# Designing a minibinder against ribonuclease HII

The target is ribonuclease HII from Candidatus Aenigmatarchaeota archaeon.

Target sequence: MIIAGVDEAGRGAVIGPMVLAGVSVDTKDSKKLKAIGVKDSKELTPKKREELFKLIESIAKDIVVVKVSACKISSFKAKGINLDKVEAMKIAEIISMIDVEKIYIDSIEQNSEKFEKMIREFLPEDKKNVKLVVKNYLDESVPVVSAASIIAKVERDKEIEEIKKQVNFDFGVGYSHDERTRAFIEKILQTEEQPPSYLRIHWETVQDIARKLLDENKKVKKWVFEQVLGETSWQRKIKDFFTKKVIGGKDDS

Starting binder sequence: MIELRLEEGDFRARAVYDPREKVLRMEQRRGDEVIARVRLNDVEELDEDEVRRVFERFIEFHRLEER

All structures and outcomes described here come from computation, and none from experiment.

## R37N and F58V

Swapping R37N and F58V into the starting binder is predicted to be tolerated. The start remains the reference, the best design so far, on which each variant is built. Asn37, in the binder's fourth strand, gives up arginine's salt bridge with target Glu155 but keeps the backbone hydrogen bonding to target Val65. In the binder's helix, Val58 touches target Met97 as phenylalanine did. Neither large side chain appears essential.

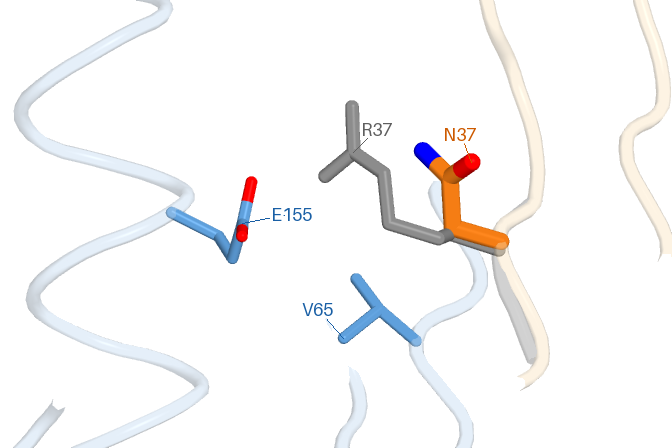
R37N beside target Val65 and Glu155, with the old side chain in gray, the new one in orange and target residues in blue. Dashes in these pictures mark polar contacts in a single prediction; a bond that most other predictions lack is treated as absent in the text.

## I35D and A36G

Together, I35D and A36G are predicted to destabilize the complex. Asp35 retains the backbone pairing with target Lys67, but Gly36 only grazes target Val65 and Val66, whereas alanine rested against Val66. The lost methyl group could be responsible, as could placing two poor strand formers side by side.

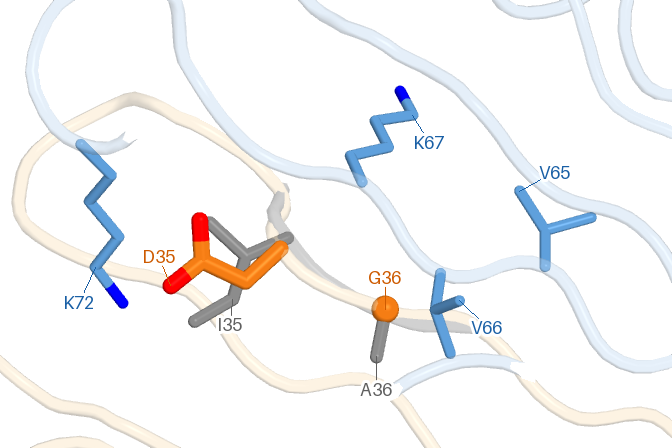
I35D and A36G with target Val65, Val66, Lys67 and Lys72.

## R37M and F61L

The R37M and F61L variant is predicted to be tolerated. Met37 trades the salt bridge for packing against target Val65 and Glu155. In the binder's helix, Phe61 lay over target Ala92, Glu93 and Ser96, and leucine covers a shifted patch of Glu93, Ser96 and Met97. Nonpolar contact plausibly makes up for what is lost.

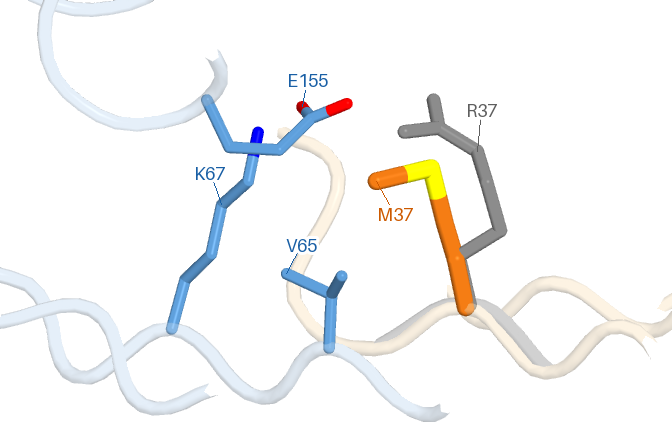
R37M with target Val65, Lys67 and Glu155.

## I35Q and F61M

With I35Q and F61M, predicted stability is essentially unchanged. Gln35 pairs with target Lys67 through the backbone, which needs no particular side chain. Met61 keeps only the contact with target Glu93, suggesting that the full footprint of the aromatic ring is dispensable.

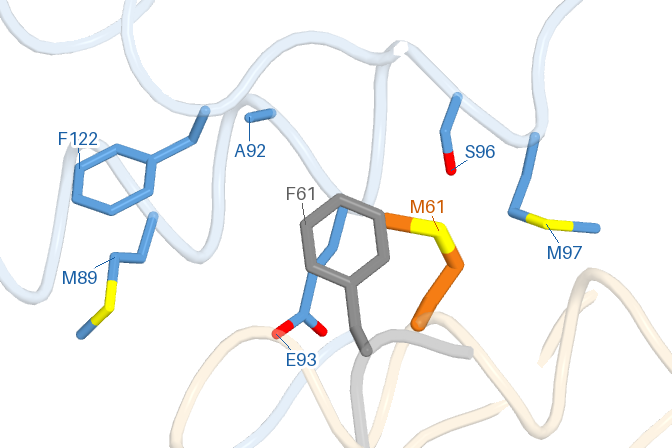
F61M with target Met89, Ala92, Glu93, Ser96, Met97 and Phe122.

## R39E and E65K

Combining R39E with E65K is predicted to be damaging. Binder Glu65, late in the helix, formed a salt bridge with target Lys90, and lysine puts a positive charge there instead. Glu39 preserves the backbone pairing with target Ile63, but binder Asn41 loses its hydrogen bonds to the backbone of target Glu57 and Ala60. Repulsion at Lys90 is a likely cost, though either reversal could contribute.

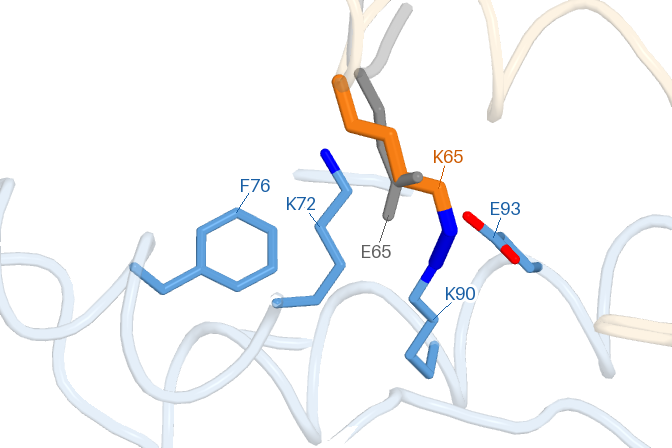
E65K with target Lys72, Phe76, Lys90 and Glu93.

## L40N and R67Q

The pair L40N and R67Q is predicted to stabilize the complex, and this variant becomes the reference. Binder Leu40 pressed a nonpolar side chain against target Asp62, whereas asparagine offers that carboxylate a hydrogen bond. Binder Val38 also gains contact with target Met97. Residue 67, the binder's last, makes no lasting contact in either form. The better polar match at Asp62 is the likelier explanation, but the swaps are not tested apart.

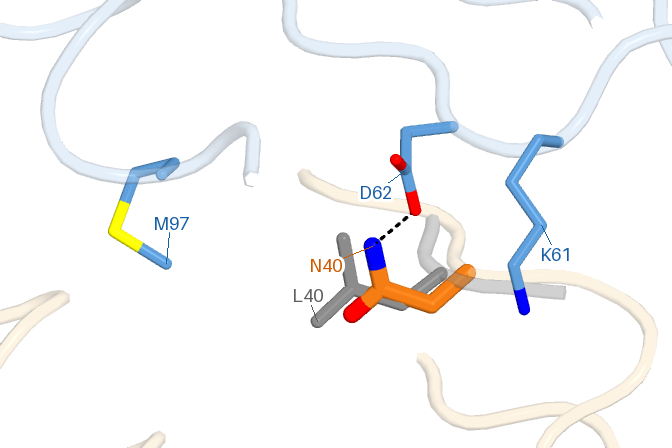
L40N with target Lys61, Asp62 and Met97.

## V34L and R37Y

Introducing V34L and R37Y is predicted to be neutral. Tyr37 lies against target Val65 and Glu155 and hydrogen bonds to the latter, apparently a fair exchange for the salt bridge. Binder residue 34 only skims target Lys67 and Glu159 as either valine or leucine.

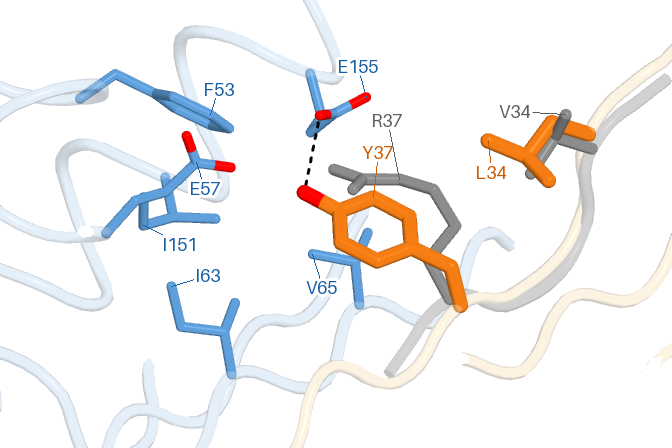
R37Y and V34L, with target residues including Phe53, Val65, Ile151 and Glu155.

## I35V and F61K

A variant carrying I35V and F61K is predicted to be damaging, so the reference stands. Val35 maintains the pairing with target Lys67. Phe61 in this reference rests on target Met89, Ala92 and Glu93, while lysine hardly reaches Met89 and Glu93. Since position 35 has already accepted glutamine, the probable cause is a charged side chain that leaves this patch of target helix uncovered.

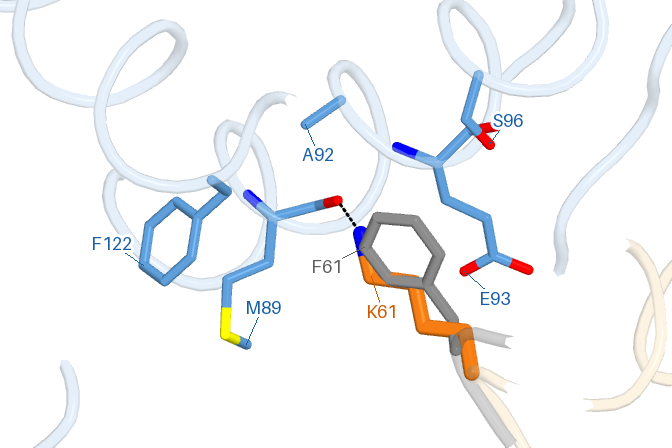
F61K with target Met89, Ala92, Glu93, Ser96 and Phe122.

## D42L and F61L

D42L with F61L is predicted to destabilize the complex severely. Asp42, in the loop after the binder's fourth strand, made a hydrogen bond to target Lys61 involving the backbone. Leucine loses it, and neighboring Asn41 also loses a hydrogen bond to that lysine. Binder Leu61 leans only on target Ser96. F61L was tolerated earlier, which casts suspicion on the loop swap, although the reference has since changed.

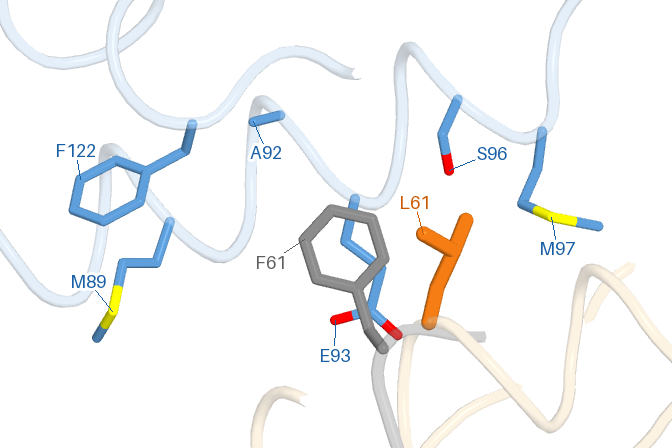
F61L with target Met89, Ala92, Glu93, Ser96, Met97 and Phe122.

## R39I and N41D

Making R39I and N41D together is predicted to be damaging. Ile39 keeps the pairing with target Ile63 but lacks arginine's contact with target Glu57. Asp41 still pairs with target Lys61, yet drops the hydrogen bonds to the backbone of target Glu57 and Ala60, as expected when an amide donor becomes a carboxylate. The tolerated first variant also lost those bonds, so the changes in charge or the loss of Arg39 may matter more.

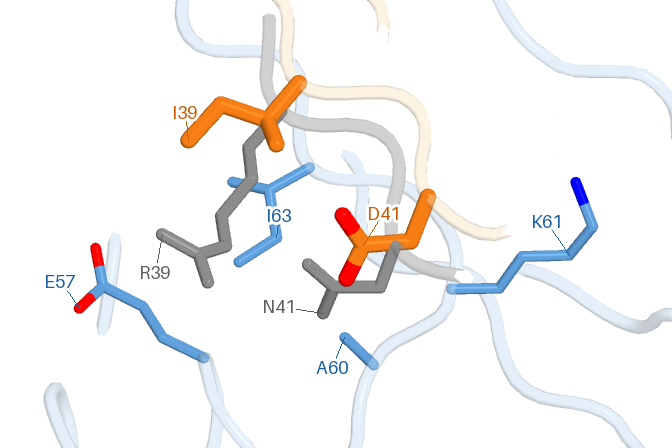
N41D and R39I with target Glu57, Ala60, Lys61 and Ile63.

## E33D and V34I

The conservative swaps E33D and V34I are predicted to be tolerated. The shorter Asp33 withdraws from an unfavorable approach to target Glu159, and Ile34 remains on the fringe of target Lys67 and Glu159. This end of the binder's strand seems to contribute little through its side chains.

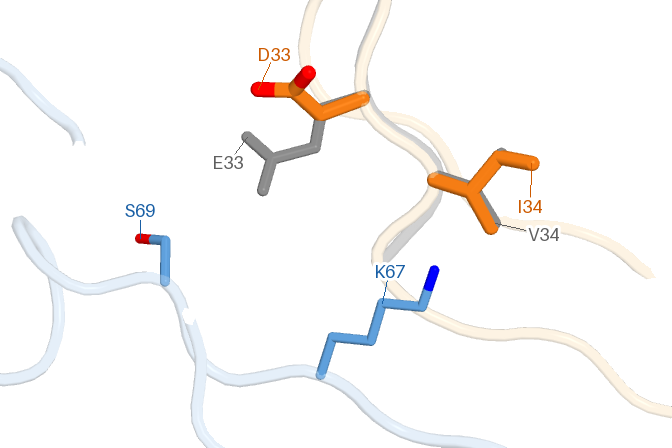
V34I and E33D with target Lys67 and Ser69.

## R37Y and V54I

Pairing R37Y with V54I leaves predicted stability about the same. Tyrosine again replaces the salt bridge to target Glu155 with packing and a hydrogen bond. In the binder's helix, Ile54 merely brushes target Met97, as valine did, so its extra carbon finds little to do.

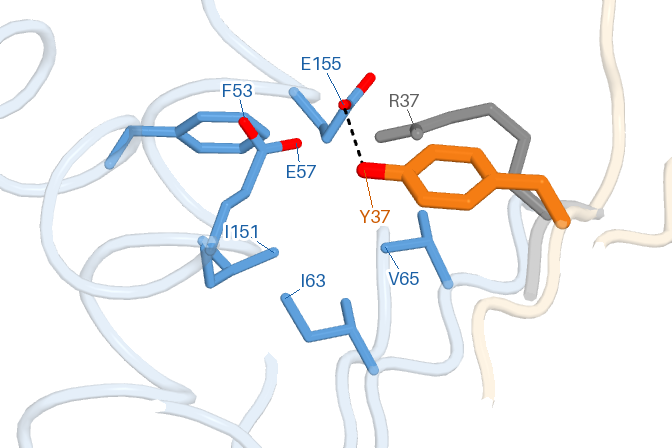
R37Y with target residues including Phe53, Val65, Ile151 and Glu155.

## V38G and R39N

V38G combined with R39N is predicted to be highly damaging. Binder Val38 nestled against target Val64 and Met97, while glycine has only glancing contact with target Ile63 and Val64. Asn39 stays paired with Ile63 but loses touch with target Glu57. Glycine probably removes hydrophobic packing and loosens the middle of the strand, with the shorter residue 39 perhaps adding to the cost.

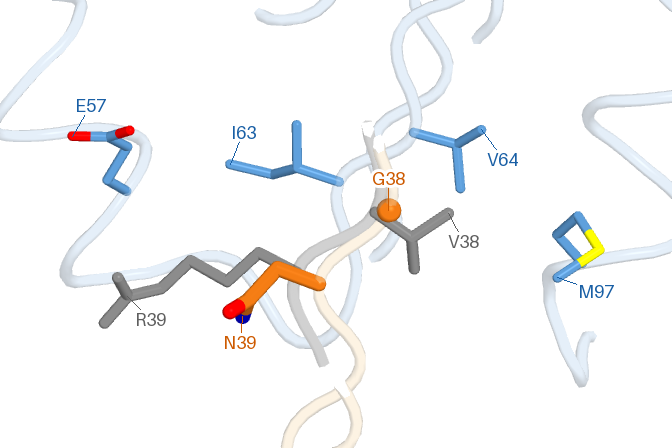
R39N and V38G with target Glu57, Ile63, Val64 and Met97.

## E33K and R37E

The charge reversals E33K and R37E are predicted to be tolerated. Lys33 turns a repulsion from target Glu159 into a salt bridge, while Glu37 does the opposite at target Glu155 and remains paired with target Val65. The effects may cancel, or both may be small, as earlier swaps at these positions suggest.

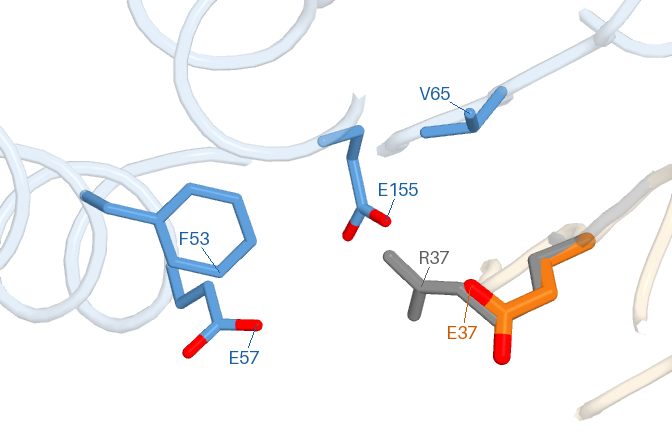
R37E with target Phe53, Glu57, Val65 and Glu155.

## V38P and R39K

For V38P with R39K, the complex is predicted to be strongly destabilized. Pro38 still touches target Val64 and Met97, and Lys39 still pairs with target Ile63, though it misses target Glu57. These contacts hardly explain so large a loss. Proline lacks a backbone NH and fits poorly within a sheet, so it may disrupt the binder's own structure.

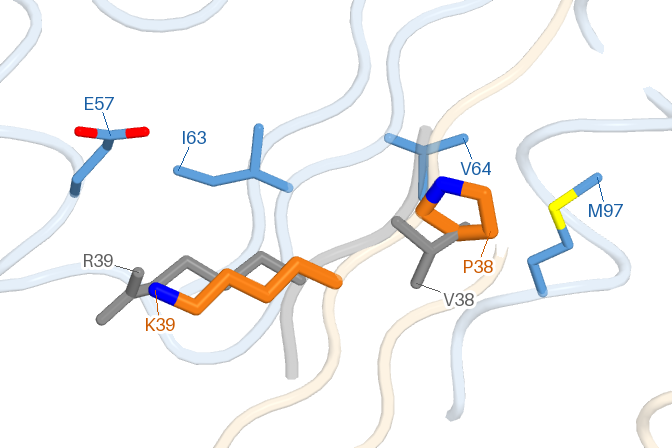
V38P and R39K with target Glu57, Ile63, Val64 and Met97.

## F58H and E65Q

The helix swaps F58H and E65Q are predicted to be damaging. Gln65 settles against target Met89 and forfeits the salt bridge with target Lys90. His58 still meets target Met97, but binder Val38 and Arg57 no longer do. The missing bridge fits the earlier result with E65K, and a polar ring may also suit the methionine less well than phenylalanine or valine.

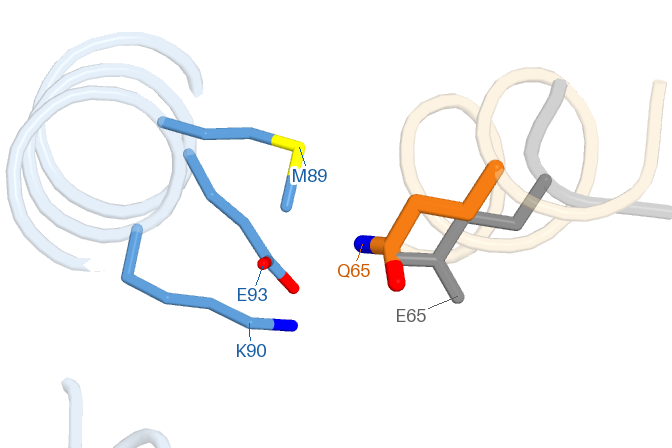
E65Q with target Met89, Lys90 and Glu93.

## N41R and L64R

N41R together with L64R is predicted to be advantageous, and the variant takes over as the reference. Arg41 preserves the pairing with target Lys61 and hydrogen bonds to the backbone of target Ser58. Binder Arg39 takes up the bonds to the backbone of target Glu57 and Ala60 formerly made by Asn41. Both arginines thus reach the end of a target helix, where exposed carbonyls welcome positive donors. This may explain the gain, though Arg64, which like leucine stays clear of the target, could help indirectly.

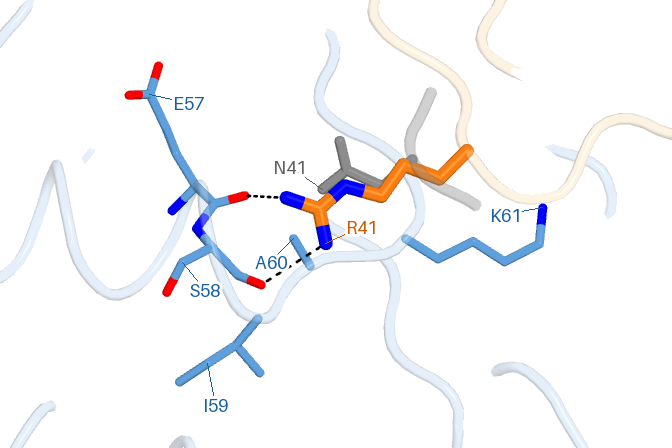
N41R with target Glu57, Ser58, Ile59, Ala60 and Lys61.

## F61Y and E66Q

Adding F61Y and E66Q is predicted to be neutral, and neither is kept. Binder Tyr61 stays on target Ala92 and Glu93, loses target Ser96, and hydrogen bonds to the backbone of target Phe122. Gln66 gives up a salt bridge with target Lys72. A gain may offset a loss, or neither may count for much.

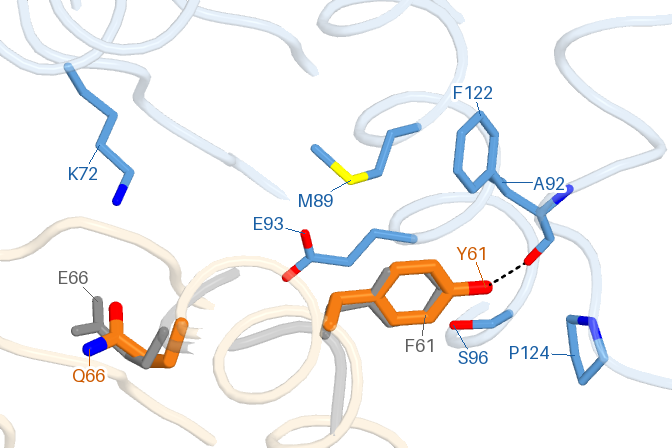
F61Y and E66Q with target residues including Lys72, Ala92, Glu93 and Phe122.

## The resulting design

The best design carries L40N, N41R, L64R and R67Q. It is predicted to form a more stable complex than the start, with a confidently modelled interface.

Final sequence: MIELRLEEGDFRARAVYDPREKVLRMEQRRGDEVIARVRNRDVEELDEDEVRRVFERFIEFHRREEQ

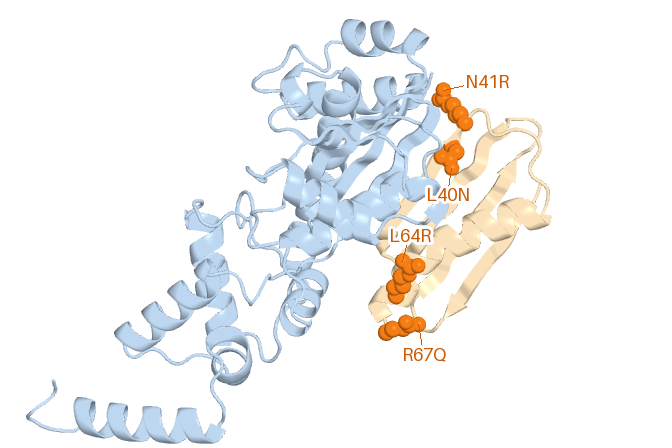
The final complex, with the target in pale blue, the binder in pale orange and side chains that differ from the start as orange spheres.

## What this target wants from a binder

The predictions favor a binder strand that pairs with target Lys61, Ile63, Val65 and Lys67 through binder positions 41, 39, 37 and 35. Position 37 accepts varied side chains, and swaps at 33 and 34 change little. The favored strand keeps Ala36 against target Val66 and a hydrophobic, strand-forming Val38 against target Val64 and Met97. It ends in hydrogen bond donors: Asn40 for target Asp62, and Arg39 and Arg41 for the backbone of target Glu57, Ser58 and Ala60.

On the binder's helix, the predictions favor a nonpolar residue at 58 against target Met97, an aromatic or sizeable nonpolar residue at 61 near target Glu93, and glutamate at 65 for target Lys90. Binder Arg57 forms a salt bridge with target Asp126, but its importance is untested.

The changes to avoid are glycine or proline within the pairing strand, replacement of Arg39, aspartate at 41, leucine at 42, lysine at 61 and loss of the negative charge at 65. Each comes with a second swap in these variants, so its individual cost remains an inference.